The target was a nucleotidyltransferase from Bacillota, possibly a single domain of the full protein. The binder was an antibody Fv, numbered here sequentially along VH and VL.

Target sequence: MTKKYIMFLEDILKCIDKIEEYTKGMDFEKFRNNQLVIDAVIRNLEVIGEASKYVPDEIRESYPSVPWKSMIGLRNILIHEYFGIDEEIVWEIVSSDLKKIKPVIEEIIRNS

Starting design: VH: EVQLQESGPSLVKPSQTLSLTCSVTGDSVTRSYWSWIRKFPGNKLEYMGYISKDGSTYYHPSLKSRISITRDTSKNQHYLQLSSVTTEDTATYYCANGIPRYWGEGTLVTVSA VL: DIVLTQSPATLSVTPGDSVSLSCRASQSVDVNLHWYQQKSHESPRLLIKYLAWLMSGIPSRFSGSGSGTDFTLSINSVETEDFGMYFCQQKKSLPVTFGGGTKLEIK

Backbone model:
Amino acid sequence: MTKKYIMFLEDILKCIDKIEEYTKGMDFEKFRNNQLVIDAVIRNLEVIGEASKYVPDEIRESYPSVPWKSMIGLRNILIHEYFGIDEEIVWEIVSSDLKKIKPVIEEIIRNS
Amino acid sequence: EVQLQESGPSLVKPSQTLSLTCSVTGDSVTRSYWSWIRKFPGNKLEYMGYISKDGSTYYHPSLKSRISITRDTSKNQHYLQLSSVTTEDTATYYCANGIPRYWGEGTLVTVSA
Amino acid sequence: DIVLTQSPATLSVTPGDSVSLSCRASQSVDVNLHWYQQKSHESPRLLIKYLAWLMSGIPSRFSGSGSGTDFTLSINSVETEDFGMYFCQQKKSLPVTFGGGTKLEIK
């Protein structure tokens, strides 16, 4: 089994770590009022989505608690033609969803 | 935490205008998209429309000749007006925010003579 | 308009059963498919956003899957509090539309 996908998993983790650093000490009100942080978070979420495309289906099927297809679609979630950026959805991903995903990504790397 | 509460009459006569108020706490009415959704008898849901952050509106095509969604930023409220109602407009009306993530409690409006 | 067709209309199960609820879209909605639960006398509750992102506070027995036009809400080991109505919703294209719902009821 080729292990080239580990680099993409590491890219996902690096992006999660950057997002955690950028939002350290923030609540939703501070987040939604800081356009620089919002833009930086969105950029890293897009990279997470792109990197997720390169995780093999075998791995995705073994770890279904990660919402792989939703992550791959992050660009379409984050930028909507009619509604713009939904800061609350971005905040939910940042403050809750990624925290659940991170240890699973770490486990995949350990088991590879 | 966003909270939404509908208020208005529970009974409206045919041909009148249905007017509902959504009172918002926990967020500013200018900071998000605020929508109205109704549930007909038989559990059918219809997304009626929204008012956006900048005050622009979208209305469901079947309603656009009869519907108005407006807001009052000083009261932190948004409003639904639906003109020329018929018995087919009998439904539970919800105000909502987000996807929607947050829903009001809903208010049943009956249209009858 | 994007039509969402939910099946079955009613699903009768015993607590402890695992179930799957279907939502089929008339055209692709990408990942813009959301699932709601509505119990009697309550407002709808968002369970799953954007295909498979479970909302905070929703039990892990709920999951979403699918692609493009075919979507599934799965409940592993149904509990008594899970009975009620389930709706899918798309927000890819205006008008925003909902499925007709699936009633999950005790057998």

The site was mostly helical. It included a largely nonpolar stretch of the target from P67 to I77, a loop bearing H80, Y82 and F83, and a helix presenting I89 among acidic residues such as E88 and E92. Target R32 and N33 lay on another helix. All structures and binding effects were computed, and none was measured. Each candidate was compared with its parent, the best design up to that point.

## Candidate 1

VL W53->F replaced a CDR-L2 tryptophan that contacted target P67, S70, M71, I93, D97 and I101. The substitution was predicted to be beneficial, and the candidate became the parent. Phenylalanine retained P67, S70 and D97, gave up the others and reached L74. The smaller ring may have fitted this mostly nonpolar patch more comfortably.

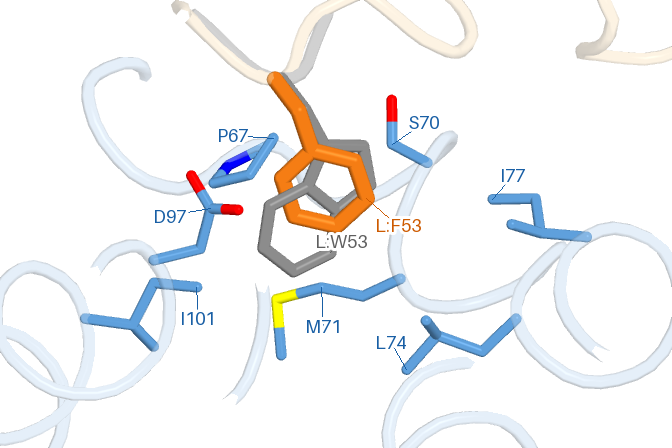
VL W53->F near target P67, S70, M71 and L74, with the old side chain gray, the new one orange and target residues blue. Here and below, any dashes link polar atoms that lie close in one sampled model; the discussion ignores those that don't recur across predictions.

## Candidate 2

VL Y50->Q altered a CDR-L2 residue that rested against target I77 and I89 and made a backbone hydrogen bond to S70. It came out behind in the prediction and was dropped. Glutamine kept these contacts, although VH Y102 lost its hold on target E88. A polar amide was probably a poorer partner for the isoleucines.

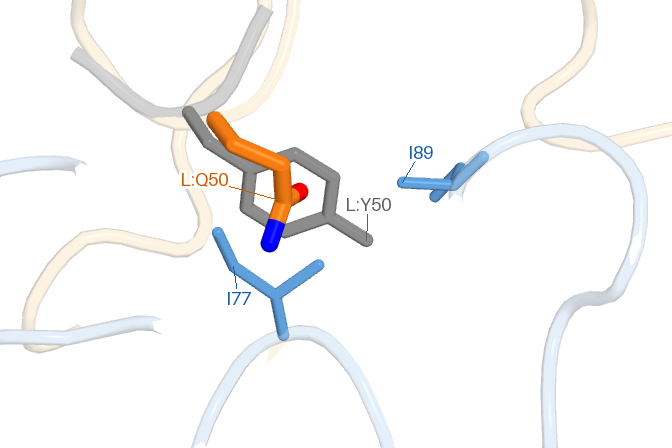
VL Y50->Q beside target I77 and I89.

## Candidate 3

VH Y102->R in CDR-H3 was paired with VL V31->L in CDR-L1. The tyrosine had packed against and hydrogen-bonded to target E88, and the valine had contacted G73 and I77. The pair was predicted to be neutral, so the parent stood. Arginine formed a salt bridge with E88, leucine traded I77 for K69, and VL S56 lost a hydrogen bond to target E92. Gains and losses may have cancelled.

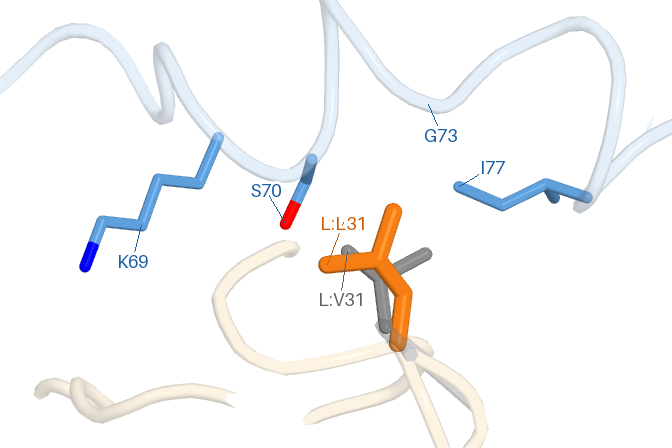
VL V31->L among target K69, S70, G73 and I77.

## Candidate 4

VL A52->G and VL K91->Q were introduced together. A52 had touched target P67 and made a backbone hydrogen bond to S70, while K91, in CDR-L3, had contacted F83 and made one to H80. The candidate came out ahead in the prediction, and both substitutions were carried forward. Glycine kept only the S70 bond, and glutamine only the F83 contact. These losses did not explain the gain, though removing a charge beside an aromatic ring may have helped.

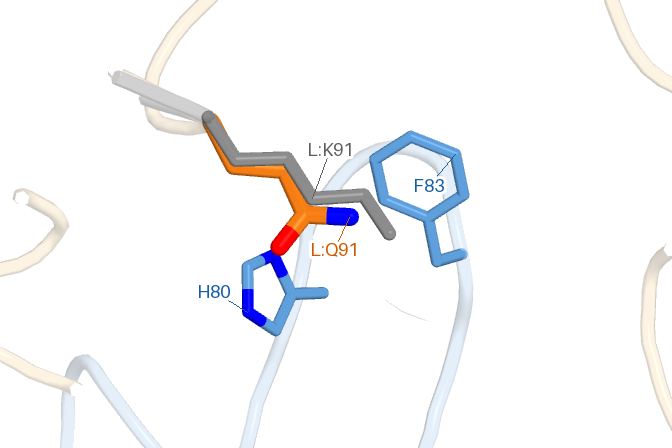
VL K91->Q beside target H80 and F83.

## Candidate 5

VL D30->R changed a CDR-L1 residue that grazed target N76, and VL L94->F changed a CDR-L3 residue lying against Y82. The predicted effect was neutral, and neither was kept. Arginine packed against N76 and phenylalanine stayed on Y82, suggesting that extra bulk here was tolerated but offered little.

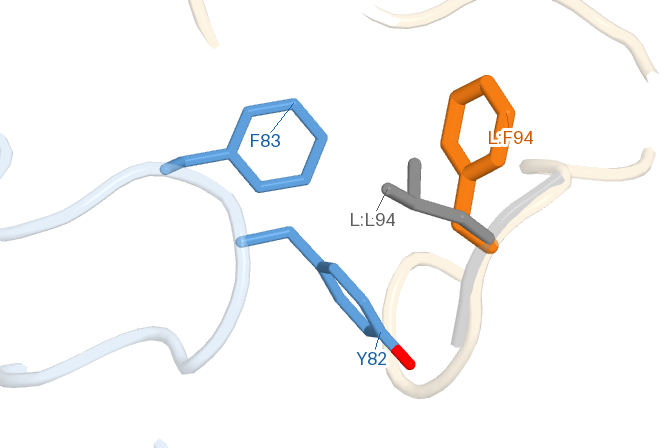
VL L94->F next to target Y82 and F83.

## Candidate 6

VH R31->K and VH Y33->L both fell in CDR-H1. R31 had formed a salt bridge with target E29, hydrogen-bonded to N33 and, through the backbone, to R32, and packed against the like-charged R32. Y33 had contacted F83. The pair was predicted to be harmless but no improvement, and was set aside. Lysine lost both the salt bridge and the close approach of like charges, which may have offset each other. Leucine still contacted F83.

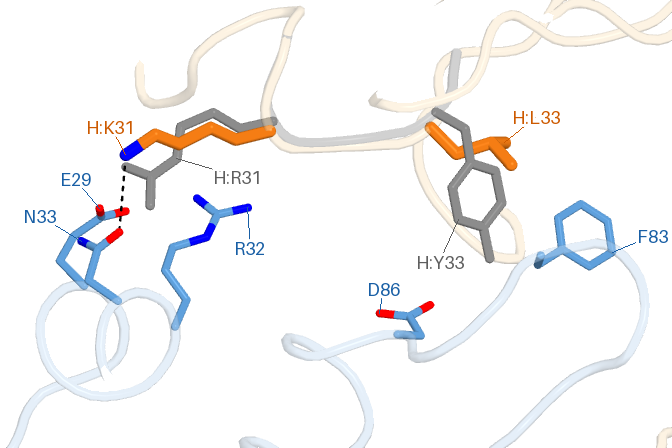
VH R31->K and VH Y33->L with target E29, R32, N33 and F83.

## Candidate 7

VL K49->L was combined with VL Y50->M. The framework lysine had contacted target I89 and formed a salt bridge with D97, while Y50 had contacted I77 and I89 and hydrogen-bonded to S70 and H80. The candidate was level with the parent in the prediction and was not adopted. Leucine lost the salt bridge and only brushed I89. Methionine kept the S70 bond and lay against L74 and I77, while VL F53 gained target M71 and I93. Nonpolar repacking may have compensated for the lost polar contacts.

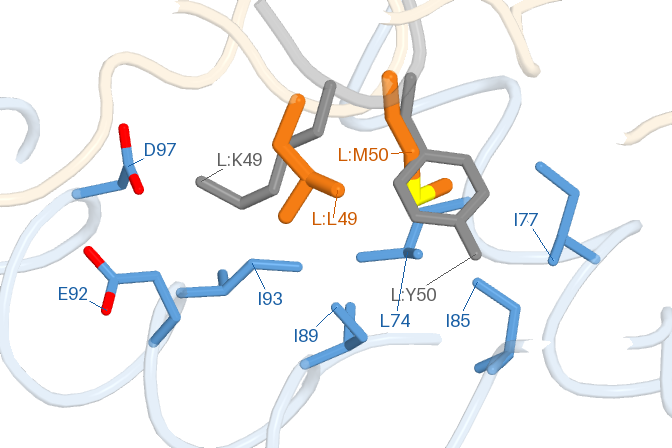
VL K49->L and VL Y50->M near target L74, I77, I89 and D97.

## Candidate 8

VH Y33->L was tested alone, again replacing the ring that lay against target F83. It was predicted to be neutral, leaving the parent in place. This time leucine scarcely reached F83, suggesting that the contact contributed little.

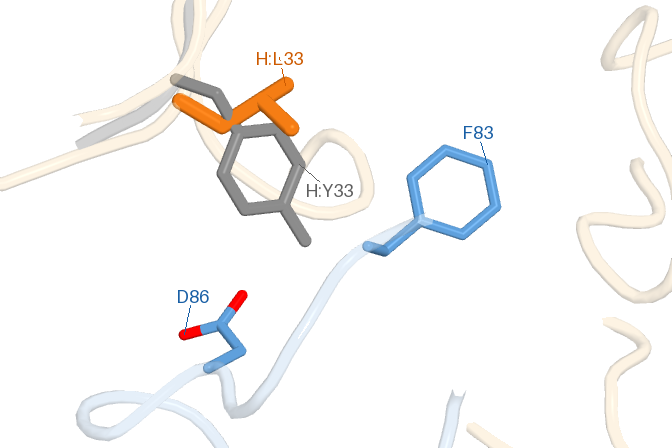
VH Y33->L near target F83 and D86.

## Candidate 9

VH R31->Q removed the charge from the residue contacting target E29, R32 and N33. The prediction showed no clear difference, and the parent was retained. Glutamine preserved the hydrogen bonds and the packing against R32, but lost the E29 salt bridge. A positive charge seemed dispensable here, perhaps because attraction to E29 came with repulsion from R32.

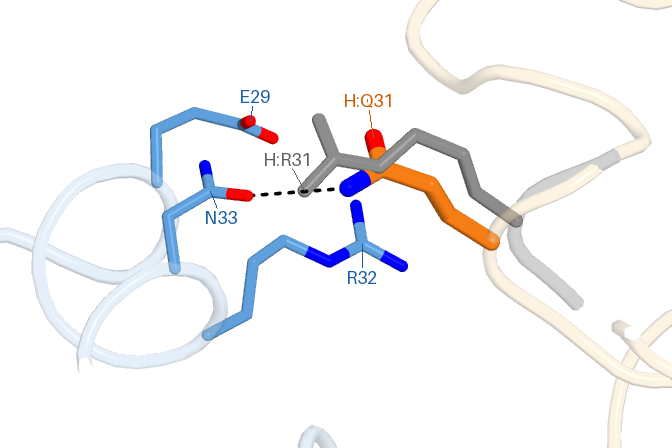
VH R31->Q beside target E29, R32 and N33.

## Candidate 10

VL Y50->R and VL F53->V replaced the aromatic residues of CDR-L2 that together contacted target P67, S70, L74, I77, H80, I89 and D97. The pair was predicted to be strongly deleterious and was rejected. The complex could not be modelled reliably, so no new contacts could be assigned. A charge beside the isoleucines, reduced coverage by valine, or both could have been responsible.

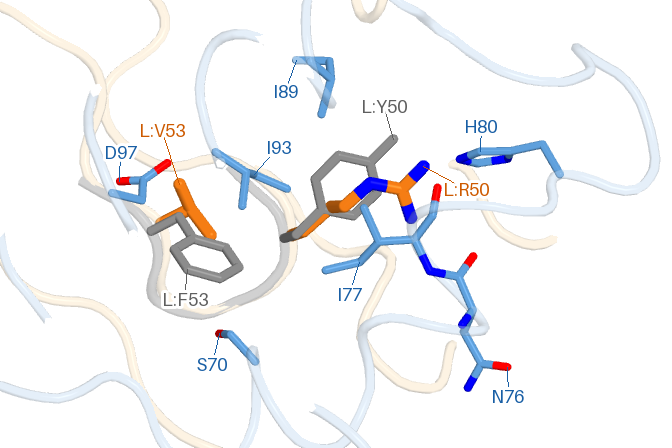
VL Y50->R and VL F53->V, laid onto the parent's pose, near target S70, I77, H80 and I89.

## Candidate 11

VH Y102->H was paired with VL N32->L. Y102 had packed against and hydrogen-bonded to target E88, whereas N32, in CDR-L1, had made only glancing contact with N76 and H80. The combination was predicted to be helpful and became the parent. Histidine preserved both interactions with E88, and leucine packed against I77 and H80. Elsewhere, VL L54 gained a backbone hydrogen bond to target K100, and VH Y33 bonded to the F83 backbone. Added nonpolar packing by leucine was a plausible cause, but neither substitution was tested alone.

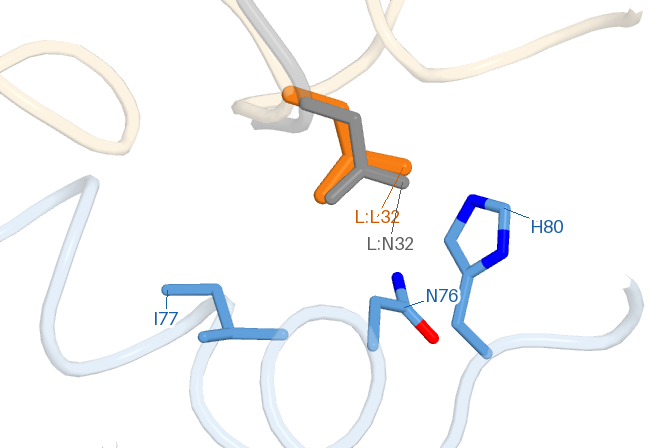
VL N32->L beside target N76, I77 and H80.

## Candidate 12

VH Y33->R was combined with VH R101->Y. Y33 had contacted target F83 and hydrogen-bonded to the Y82 and F83 backbone, and R101, in CDR-H3, had formed salt bridges with E88 and E92. Together they were predicted to be neutral and were not kept. Arginine retained the F83 interactions, and tyrosine lay across E88, I89 and E92. That packing, with new hydrogen bonds from VL S56 to target E92 and S96, may have made up for the salt bridges.

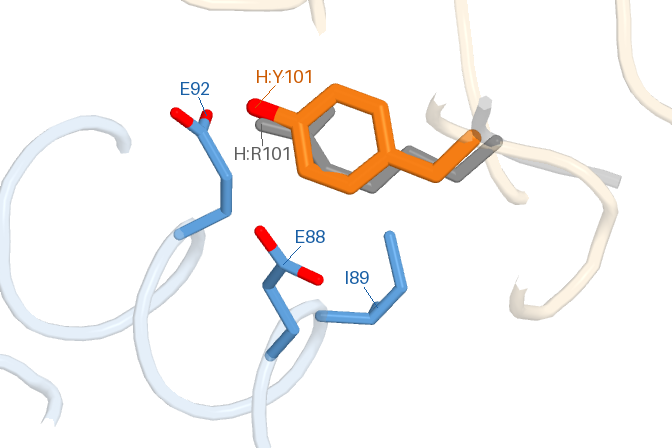
VH R101->Y with target E88, I89 and E92.

## Candidate 13

VL V31->D replaced the valine resting on target G73 and I77. The candidate came out far behind in the prediction and was discarded. Aspartate kept G73 and hydrogen-bonded to N76, but both it and VL L32 lost I77, and the bond from VL L54 to target K100 disappeared. Placing a carboxylate against this nonpolar surface probably cost much more than the new hydrogen bond returned.

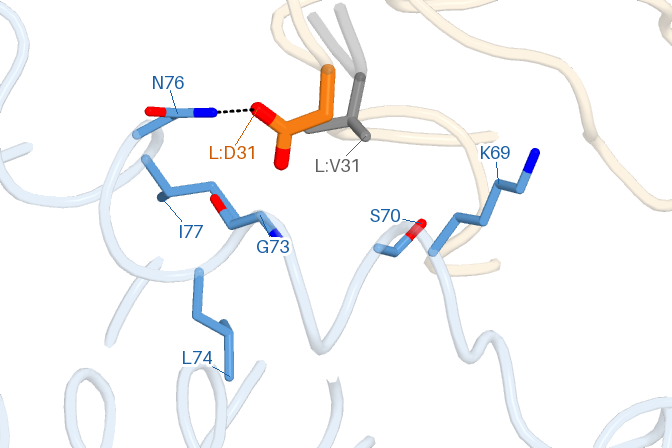
VL V31->D near target G73, N76 and I77.

## Candidate 14

VL F53->I and VL S56->Y both altered CDR-L2. F53 had contacted target P67, S70, M71, L74, I77 and D97, and S56 had made a backbone hydrogen bond to E92. The pair was predicted to be harmful, and the parent stood. Isoleucine reached only P67 and S70, while tyrosine lost the E92 bond and just skimmed S96. Reduced coverage at position 53 was a likely cause, although the effects were not separated.

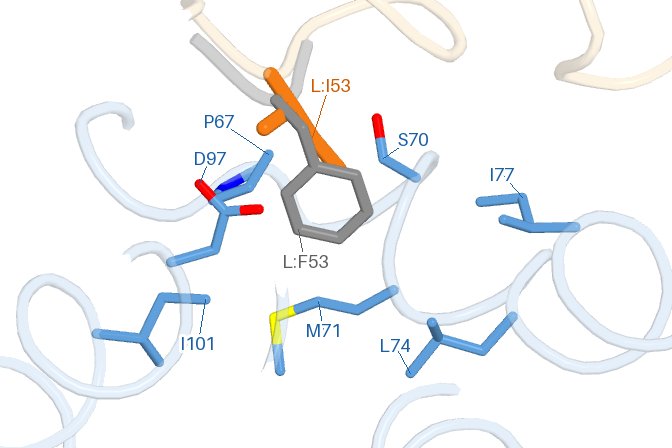
VL F53->I among target P67, S70, M71, L74 and I77.

## Candidate 15

VL G52->A restored the original residue where glycine made a backbone hydrogen bond to target S70. The reversion was predicted to be neutral, and glycine was kept. Alanine preserved the bond and regained P67. This suggested that the gain in candidate 4 owed more to VL K91->Q, although the background had since changed.

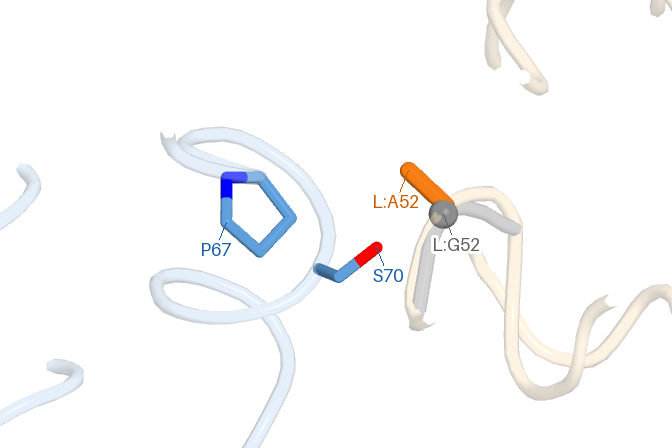
VL G52->A beside target P67 and S70.

## Final design and requirements of the site

Candidate 11 was the best design overall, carrying VH Y102->H and VL N32->L, A52->G, W53->F and K91->Q. It came out far ahead of the starting design in the prediction, and its interface was modelled with confidence.

Final design: VH: EVQLQESGPSLVKPSQTLSLTCSVTGDSVTRSYWSWIRKFPGNKLEYMGYISKDGSTYYHPSLKSRISITRDTSKNQHYLQLSSVTTEDTATYYCANGIPRHWGEGTLVTVSA VL: DIVLTQSPATLSVTPGDSVSLSCRASQSVDVLLHWYQQKSHESPRLLIKYLGFLMSGIPSRFSGSGSGTDFTLSINSVETEDFGMYFCQQQKSLPVTFGGGTKLEIK

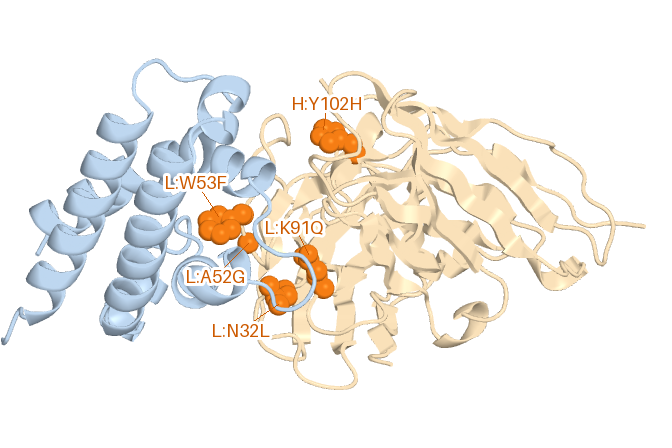
The final complex, with the target pale blue, the binder pale orange and side chains that differ from the start as orange spheres.

The predictions favored nonpolar coverage of the target from P67 to I77, together with I89, supplied mainly by VL. Phenylalanine was preferred to tryptophan at VL 53, and candidates with valine or isoleucine there fell behind, each alongside another substitution. VL 50 suited tyrosine and tolerated methionine when paired with K49->L. VL 31 suited valine or, in a paired substitution, leucine. Leucine at VL 32 and uncharged glutamine at VL 91 each belonged to a favorable pair, while VL 52 accepted glycine or alanine.

The polar contacts were more permissive. Target E88 accepted tyrosine, histidine or arginine at VH 102, VH 31 and VH 33 tolerated varied side chains, and several salt bridges were exchanged without a net predicted cost. Above all, the predictions favored avoiding charged or strongly polar replacements at VL 31 and VL 50, beside target I77, and keeping an aromatic ring at VL 53.